# Side-chain changes in a minibinder against a winged helix DNA-binding protein

## The starting interface

The starting design was a helical minibinder of 76 residues, modelled against a winged helix DNA-binding protein from Alphaproteobacteria. The target sequence may represent one domain of that protein.

Target sequence: MKGSKRRPADAAIYDPIVSSAHLAAGGSPALSETEFGLILAVHAFERWIVRCMAAAGTPNLSPLEVLILHIVRHRDRPKSFSDVSLILDIEETHVATYALRKLESAGLVKTRRMGKEKVVEATPTGIAACTRYAAIREQLLVKPLRSSGGPSEEILSEVGEVLRAVSGYYNQAARSAATV

Starting binder sequence: MESEVKEIIEALKELLEKYKNSDDAEEFIREFKKIRKRNWKFVERYGLDSIPDKTALELLSLFHKASDIAEELEKQ

Predicted complex (target, then binder):
């Protein structure tokens, strides 16, 4: 047909791959393109944050544990376990609990009681690790993206807002499908 | 495509070489912006993963050098 045999993996990755032809033929080919972009982006992002964290001196964390550490570090205020689950949309509480226990065992966060709530905050070691992570991220990701013509801060912010908004629609559709 | 990336790399090398001996800051910034736009169109169409790792490293290194120059020129 019209396809090029040159670099088949390149063609498959770059040609807008919709989730399937029958879904693209429906009401929104752009949503299908977005879904495949999201799949590629999340896999690359999860690989990147683990490797960035390891380069920062903290290997052996899963993507979720890296994300939780940075959420806990954010704004330097104690977070409840439920806050962490809410922010990262973690449906099962034991998943967040296991991740937080691993981070505490590694000395990166500490937990305590605050009233009836169990809260978590970053230790000085955890804060230092996040600081090293940020420096490496600036050099290895942010600067190359910016210097090579990547999207503006305004565009990136808009993409983030759209993704958060669409995630709610996926969650509602998933709940609705459970009663079909 | 590989030929498009090779052309972008060559354009960056030519830009950097031309401005070793030139004072035309406005032309450098203008030409660099064109190359940045060309690169992003390539990335949107083919993805950075479409080229060998070493080629990607060279490409980004050249962008880094040109970006540093452009930033200094824009401060003036």
């Amino acid at each position: 047909m019209k396809g090029s045999k040159r670099r088949p993996a390149d063609a498959a990755i770059y040609d807008p791959i919709v989730s399937s032809a029958h879904l693209a033929a429906g009401g929104s080919p752009a949503l299908s393109e977005t879904e495949f972009g999201l799949i590629l982006a999340v896999h690359a992002f999860e690989r990147w944050i683990v490797r960035c964290m390891a380069a920062a001196g903290t290997p052996n964390l899963s993507p979720l544990e890296v994300l939780i550490l940075h959420i806990v570090r954010h704004r330097d205020r104690p977070k409840s376990f439920s806050d962490v689950s809410l922010i990262l949309d973690i449906e099962e509480t034991h998943v967040a609990t296991y991740a937080l226990r691993k981070l505490e065992s590694a000395g990166l966060v500490k937990t305590r009681r605050m009233g009836k709530e169990k809260v978590v905050e970053a230790t000085p070691t955890g804060i230092a690790a996040c600081t090293r992570y940020a420096a490496i991220r600036e050099q290895l990701l942010v600067k190359p993206l910016r210097s090579s013509g990547g999207p503006s801060e305004e565009i990136l912010s808009e993409v983030g807002e759209v993704l958060r908004a669409v995630s709610g629609y996926y969650n509602q559709a998933a709940r609705s499908a459970a009663t079909v | 495509m590989e030929s498009e990336v090779k052309e972008i790399i060559e354009a960056l090398k030519e830009l950097l070489e031309k401005y070793k001996n030139s004072d035309d800051a406005e032309e450098f910034i203008r030409e660099f912006k064109k190359i940045r736009k060309r690169n992003w169109k390539f990335v949107e169409r083919y993805g950075l993963d479409s080229i060998p790792d070493k080629t990607a490293l060279e490409l980004l290194s050249l962008f880094h050098k040109a970006s540093d120059i452009a930033e200094e020129l824009e401060k003036q």

The binder's second and third helices sat against the end of a target helix (Pro144 to Ser148) and the loop that follows it (Gly149 to Pro151). From the second helix, Arg36 hydrogen-bonded to the backbone of target Arg146 and Ser147, Asn39 bonded to the backbone of Ser148, and Trp40 lay against Leu145 and the loop. From the third, Leu60 rested on target Pro144, Phe63 on Ser147 and Ser148, and Ser67 on Ser147.

All structures and binding effects described here were predicted by computation, and none was measured. Each round applied one change to the best design so far and was compared with that design.

## The second helix and the target loop

In round 1, alanine in place of binder Trp40 gave a large predicted loss. Tryptophan had covered target Leu145, Gly149, Gly150 and Pro151, whereas the alanine variant could not be placed reliably on the target. Glycines leave the backbone exposed to a flat ring, and a methyl group probably could not cover that surface.

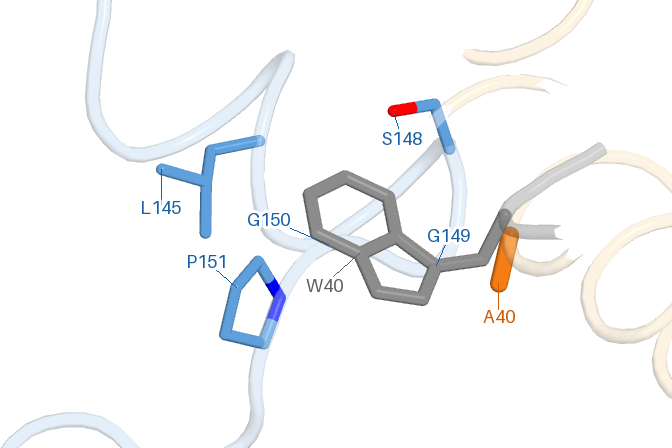
Alanine in place of binder Trp40 near target Leu145 and Ser148 to Pro151, with the old side chain gray, the new one orange and target residues blue. In every panel, a dashed line is a polar contact in that particular model; some don't hold up in repeat predictions, and the text doesn't count them.

Threonine in place of Trp40, in round 2, also greatly reduced predicted binding. Again no dependable binding arrangement emerged. Threonine is larger than alanine, but its short, branched side chain presumably still fell well short of spanning Leu145 and the loop.

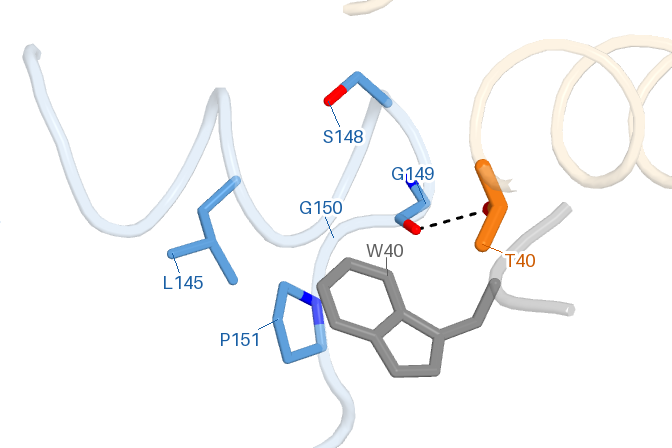
Threonine in place of binder Trp40, with target Leu145 and Ser148 to Pro151.

Round 3 put glutamine in place of binder Arg36, and predicted binding improved. The binder shifted on the target. Glutamine kept arginine's hydrogen bond to the Ser147 backbone and its packing against Ser148 and Gly149, but gave up the bond to Arg146. A shorter, neutral donor may fit this helix end more comfortably, although the contacts alone did not explain the gain. Gln36 was carried forward.

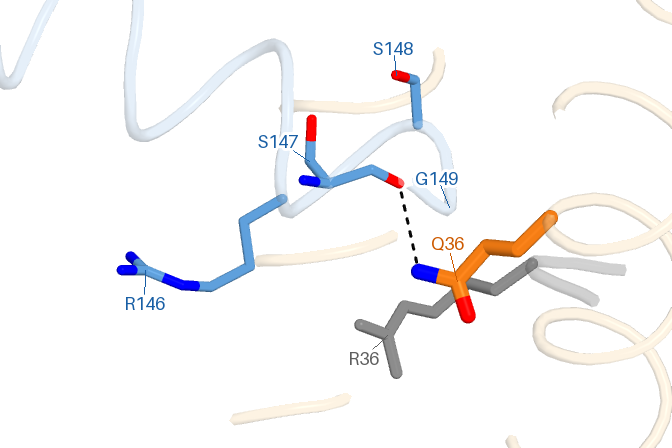
Glutamine in place of binder Arg36, with target Arg146, Ser147, Ser148 and Gly149.

With lysine in place of binder Arg45 in round 4, predicted binding was essentially unchanged. Arginine had been close to the like charge of target Arg6. Lysine, also positive, made no persistent target contact, and the binder moved. Losing that close approach brought no evident benefit, and Arg45 stayed.

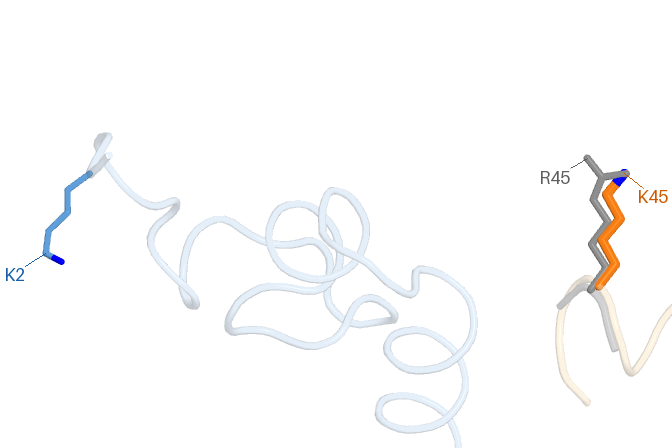
Lysine in place of binder Arg45, with target Lys2.

The round 5 variant, with leucine in place of Trp40, was predicted to bind far more weakly. Its position on the target was uncertain. Since leucine is hydrophobic, this suggested that covering Leu145 and the glycine-rich loop also depended on the size or flatness of tryptophan's rings.

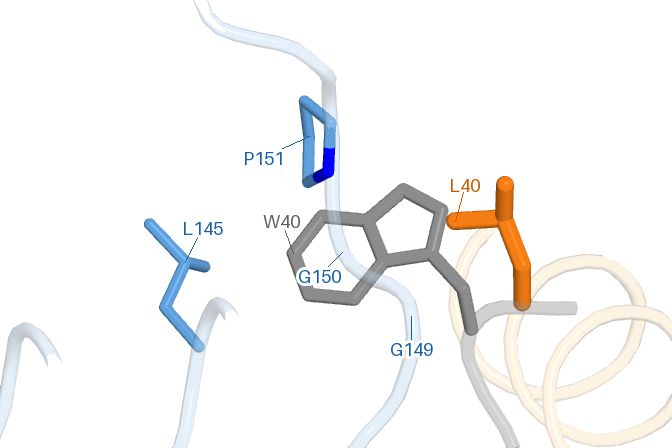
Leucine in place of binder Trp40, with target Leu145, Gly149, Gly150 and Pro151.

Asparagine in place of Gln36 underperformed by a wide margin in silico in round 6. The modelling did not settle on a trustworthy complex. Asparagine carries the same amide on a chain one carbon shorter, so it may have lacked the reach to bond to the target's Ser147 backbone while lying against Ser148 and Gly149.

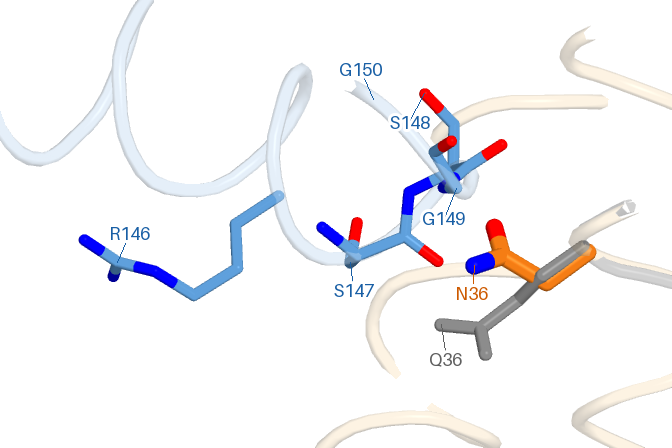
Asparagine in place of binder Gln36, laid onto the earlier design's pose, with target Arg146 to Gly150.

## The first helix

Round 7 tested alanine in place of binder Tyr19 and left predicted binding about the same. Neither side chain was in steady contact with the target, which likely explains why removing a large ring mattered so little here. The best design so far kept Tyr19.

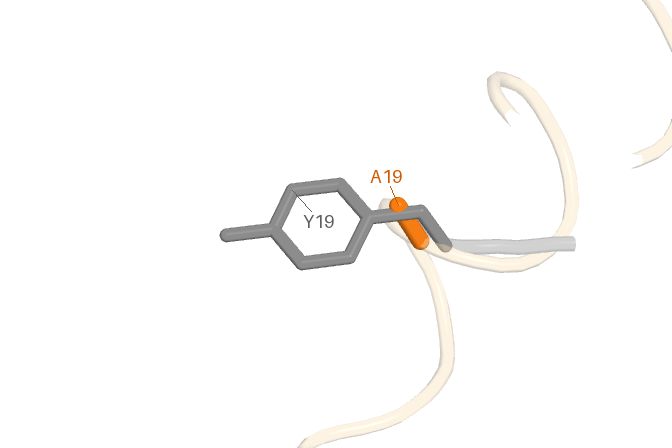
Alanine in place of binder Tyr19, with no target residue close enough to be drawn.

## Both helices around target Ser147 and the loop

In round 8, asparagine in place of binder His64 produced a predicted gain. Histidine had only grazed target Ser147. Asparagine hydrogen-bonded to that serine and packed against Lys143, so the compact amide appeared better placed for this polar patch than the ring had been. Asn64 joined Gln36 in the best design so far.

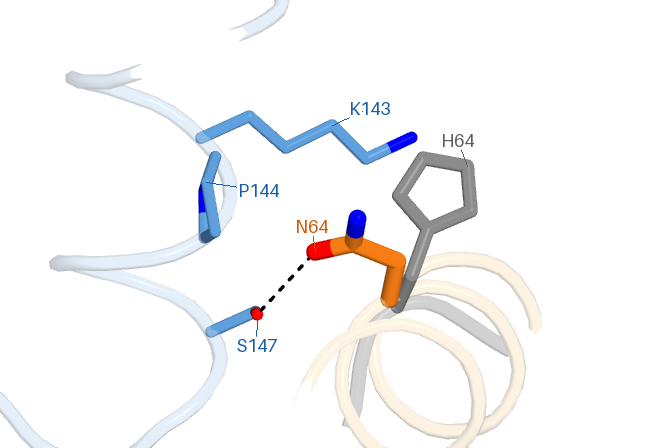
Asparagine in place of binder His64, with target Lys143, Pro144 and Ser147.

Serine in place of Trp40, in round 9, was expected to make a much weaker binder. In a shifted arrangement, serine formed a hydrogen bond to the backbone of target Gly149, but tryptophan's packing across Leu145 and the loop was gone. The new bond apparently could not make up for that broad contact.

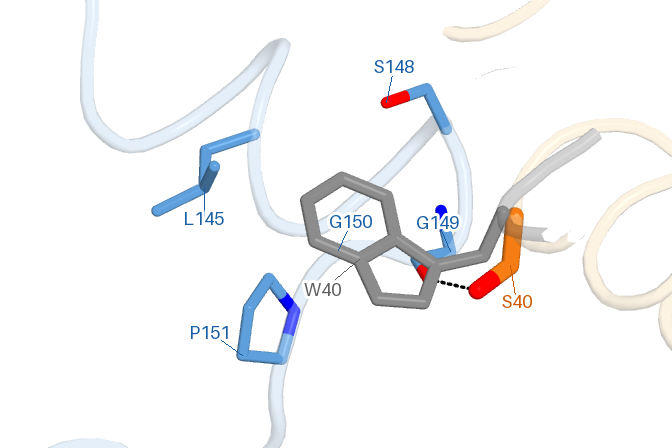
Serine in place of binder Trp40, with target Leu145 and Ser148 to Pro151.

Predicted binding was reduced in round 10 by arginine in place of Asn64. Arginine bonded to target Gln139 instead of Ser147 and brought its positive charge near Lys143, where asparagine had packed. A salt bridge between binder Asp68 and Lys143 also disappeared. Repulsion and the loss of these contacts probably outweighed the new bond, and Asn64 was retained.

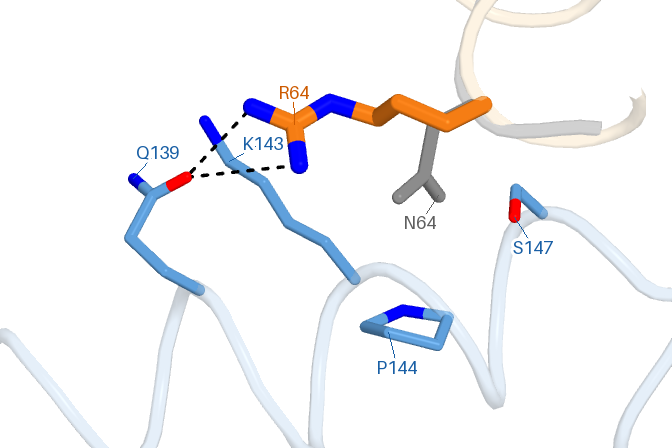
Arginine in place of binder Asn64, with target Gln139, Lys143, Pro144 and Ser147.

Alanine in place of binder Ser67 made no appreciable difference to predicted binding in round 11. Both residues packed against target Ser147, suggesting that the hydroxyl added little to this contact. The change was not adopted.

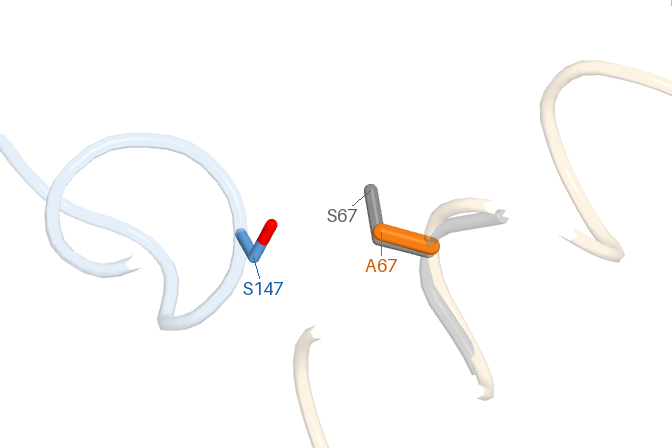
Alanine in place of binder Ser67, with target Ser147.

Round 12 introduced serine in place of binder Phe63, at a large predicted loss. Phenylalanine had rested on target Ser147 and Ser148, while serine reached only Ser147. The binder shifted, and although Asn39 and Trp40 now packed against Ser148, Gln36 no longer did and Asn39 lost its bond to that residue's backbone. The ring therefore seemed to help hold neighboring contacts in position as well as making its own.

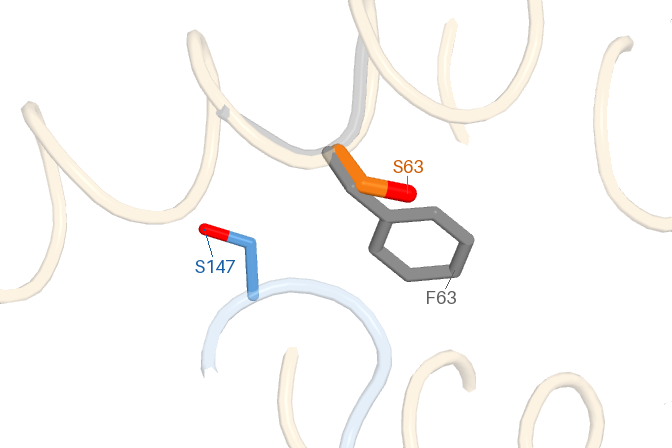
Serine in place of binder Phe63 beside target Ser147, with the old binder laid onto the new pose.

With leucine in place of Gln36 in round 13, predicted binding fell sharply. The variant had no reliably defined place on the target. Leucine's side chain cannot form hydrogen bonds, so it could not have reproduced glutamine's bond to the Ser147 backbone, which may account for the loss.

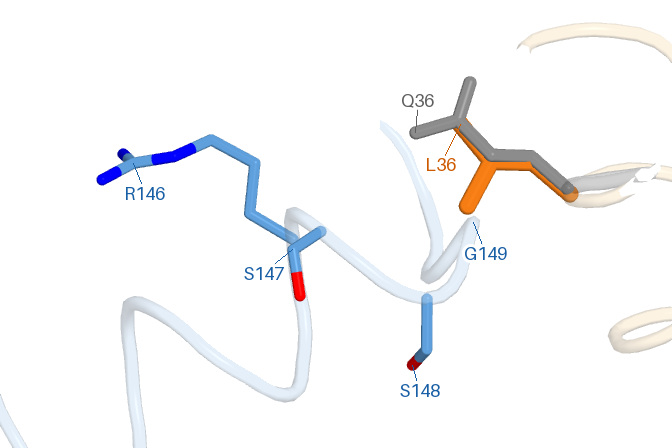
Leucine in place of binder Gln36, laid onto the earlier design's pose, with target Arg146 to Gly149.

Glutamate in place of Gln36 likewise underperformed heavily in silico in round 14. It still touched target Gly149 but lost the bond to Ser147 and the packing against Ser148. Glutamate has nearly the shape of glutamine, yet it is negative and its carboxylate cannot donate a hydrogen bond. The carbonyl oxygens exposed at the end of a helix would likely disfavor such a group.

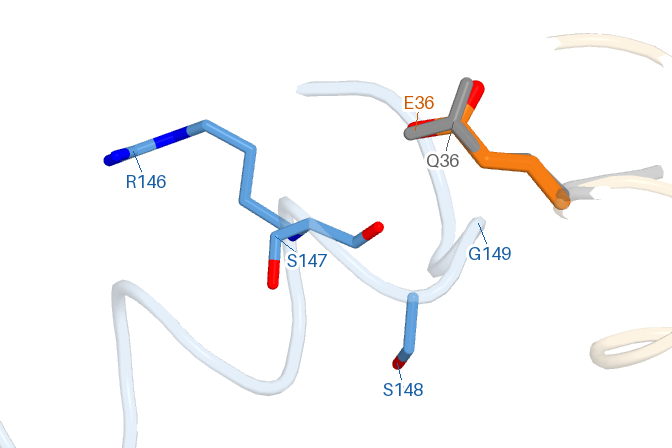
Glutamate in place of binder Gln36, with target Arg146 to Gly149.

In round 15, tyrosine in place of binder Phe32 left predicted binding effectively unchanged. Phenylalanine had made only marginal contact with target Ser147, whereas tyrosine hydrogen-bonded to its backbone and the binder shifted. The contacts did not reveal why the added bond brought no gain. Phe32 was kept.

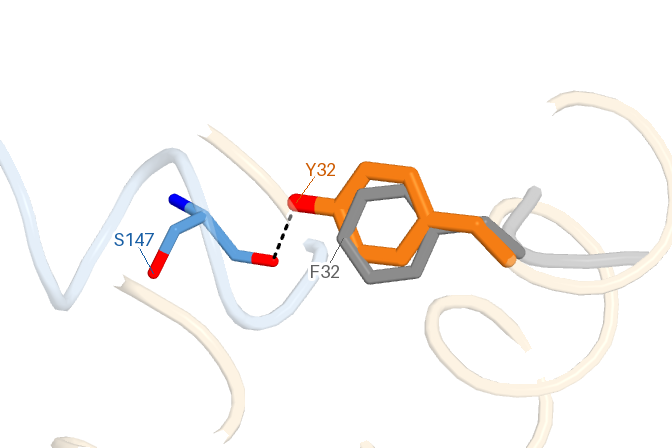
Tyrosine in place of binder Phe32, with target Ser147.

## The complete interface

The best design overall came from round 8 and carried glutamine in place of Arg36 and asparagine in place of His64. It was predicted to bind far more tightly than the starting design, with a confidently modelled interface spanning target Lys143 to Pro151.

Final binder sequence: MESEVKEIIEALKELLEKYKNSDDAEEFIREFKKIQKRNWKFVERYGLDSIPDKTALELLSLFNKASDIAEELEKQ

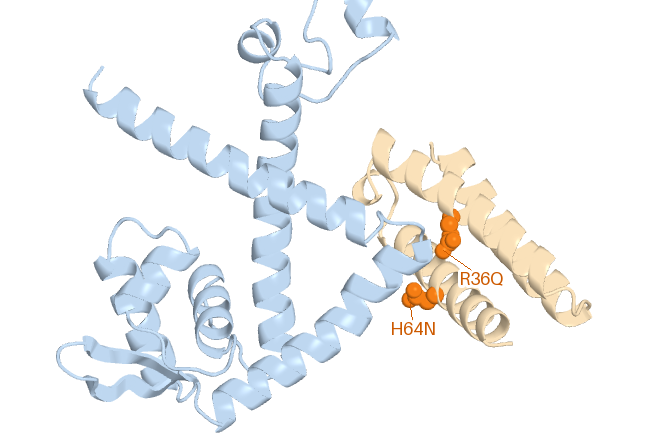
The whole final complex, with the target pale blue, the binder pale orange and the side chains that differ from the start as orange spheres.

The predictions favored large aromatic side chains at binder positions 40 and 63, with tryptophan over target Leu145 and the loop, and phenylalanine over Ser147 and Ser148. Beside these they favored neutral amides of suitable length: glutamine at 36 for the target's Ser147 backbone, and asparagine at 64 for Ser147 and Lys143. Binder Asn39, Leu60 and Asp68 contacted target Ser148, Pro144 and Lys143 respectively, but were never varied. Position 67 accepted either serine or alanine, and the changes tried at 19, 32 and 45 mattered little.

The predictions argued against smaller, nonaromatic residues at 40 or 63, a shorter, nonpolar or acidic side chain at 36, and a positive charge at 64 beside target Lys143. A new hydrogen bond did not by itself yield a predicted gain, particularly when it came at the cost of existing packing.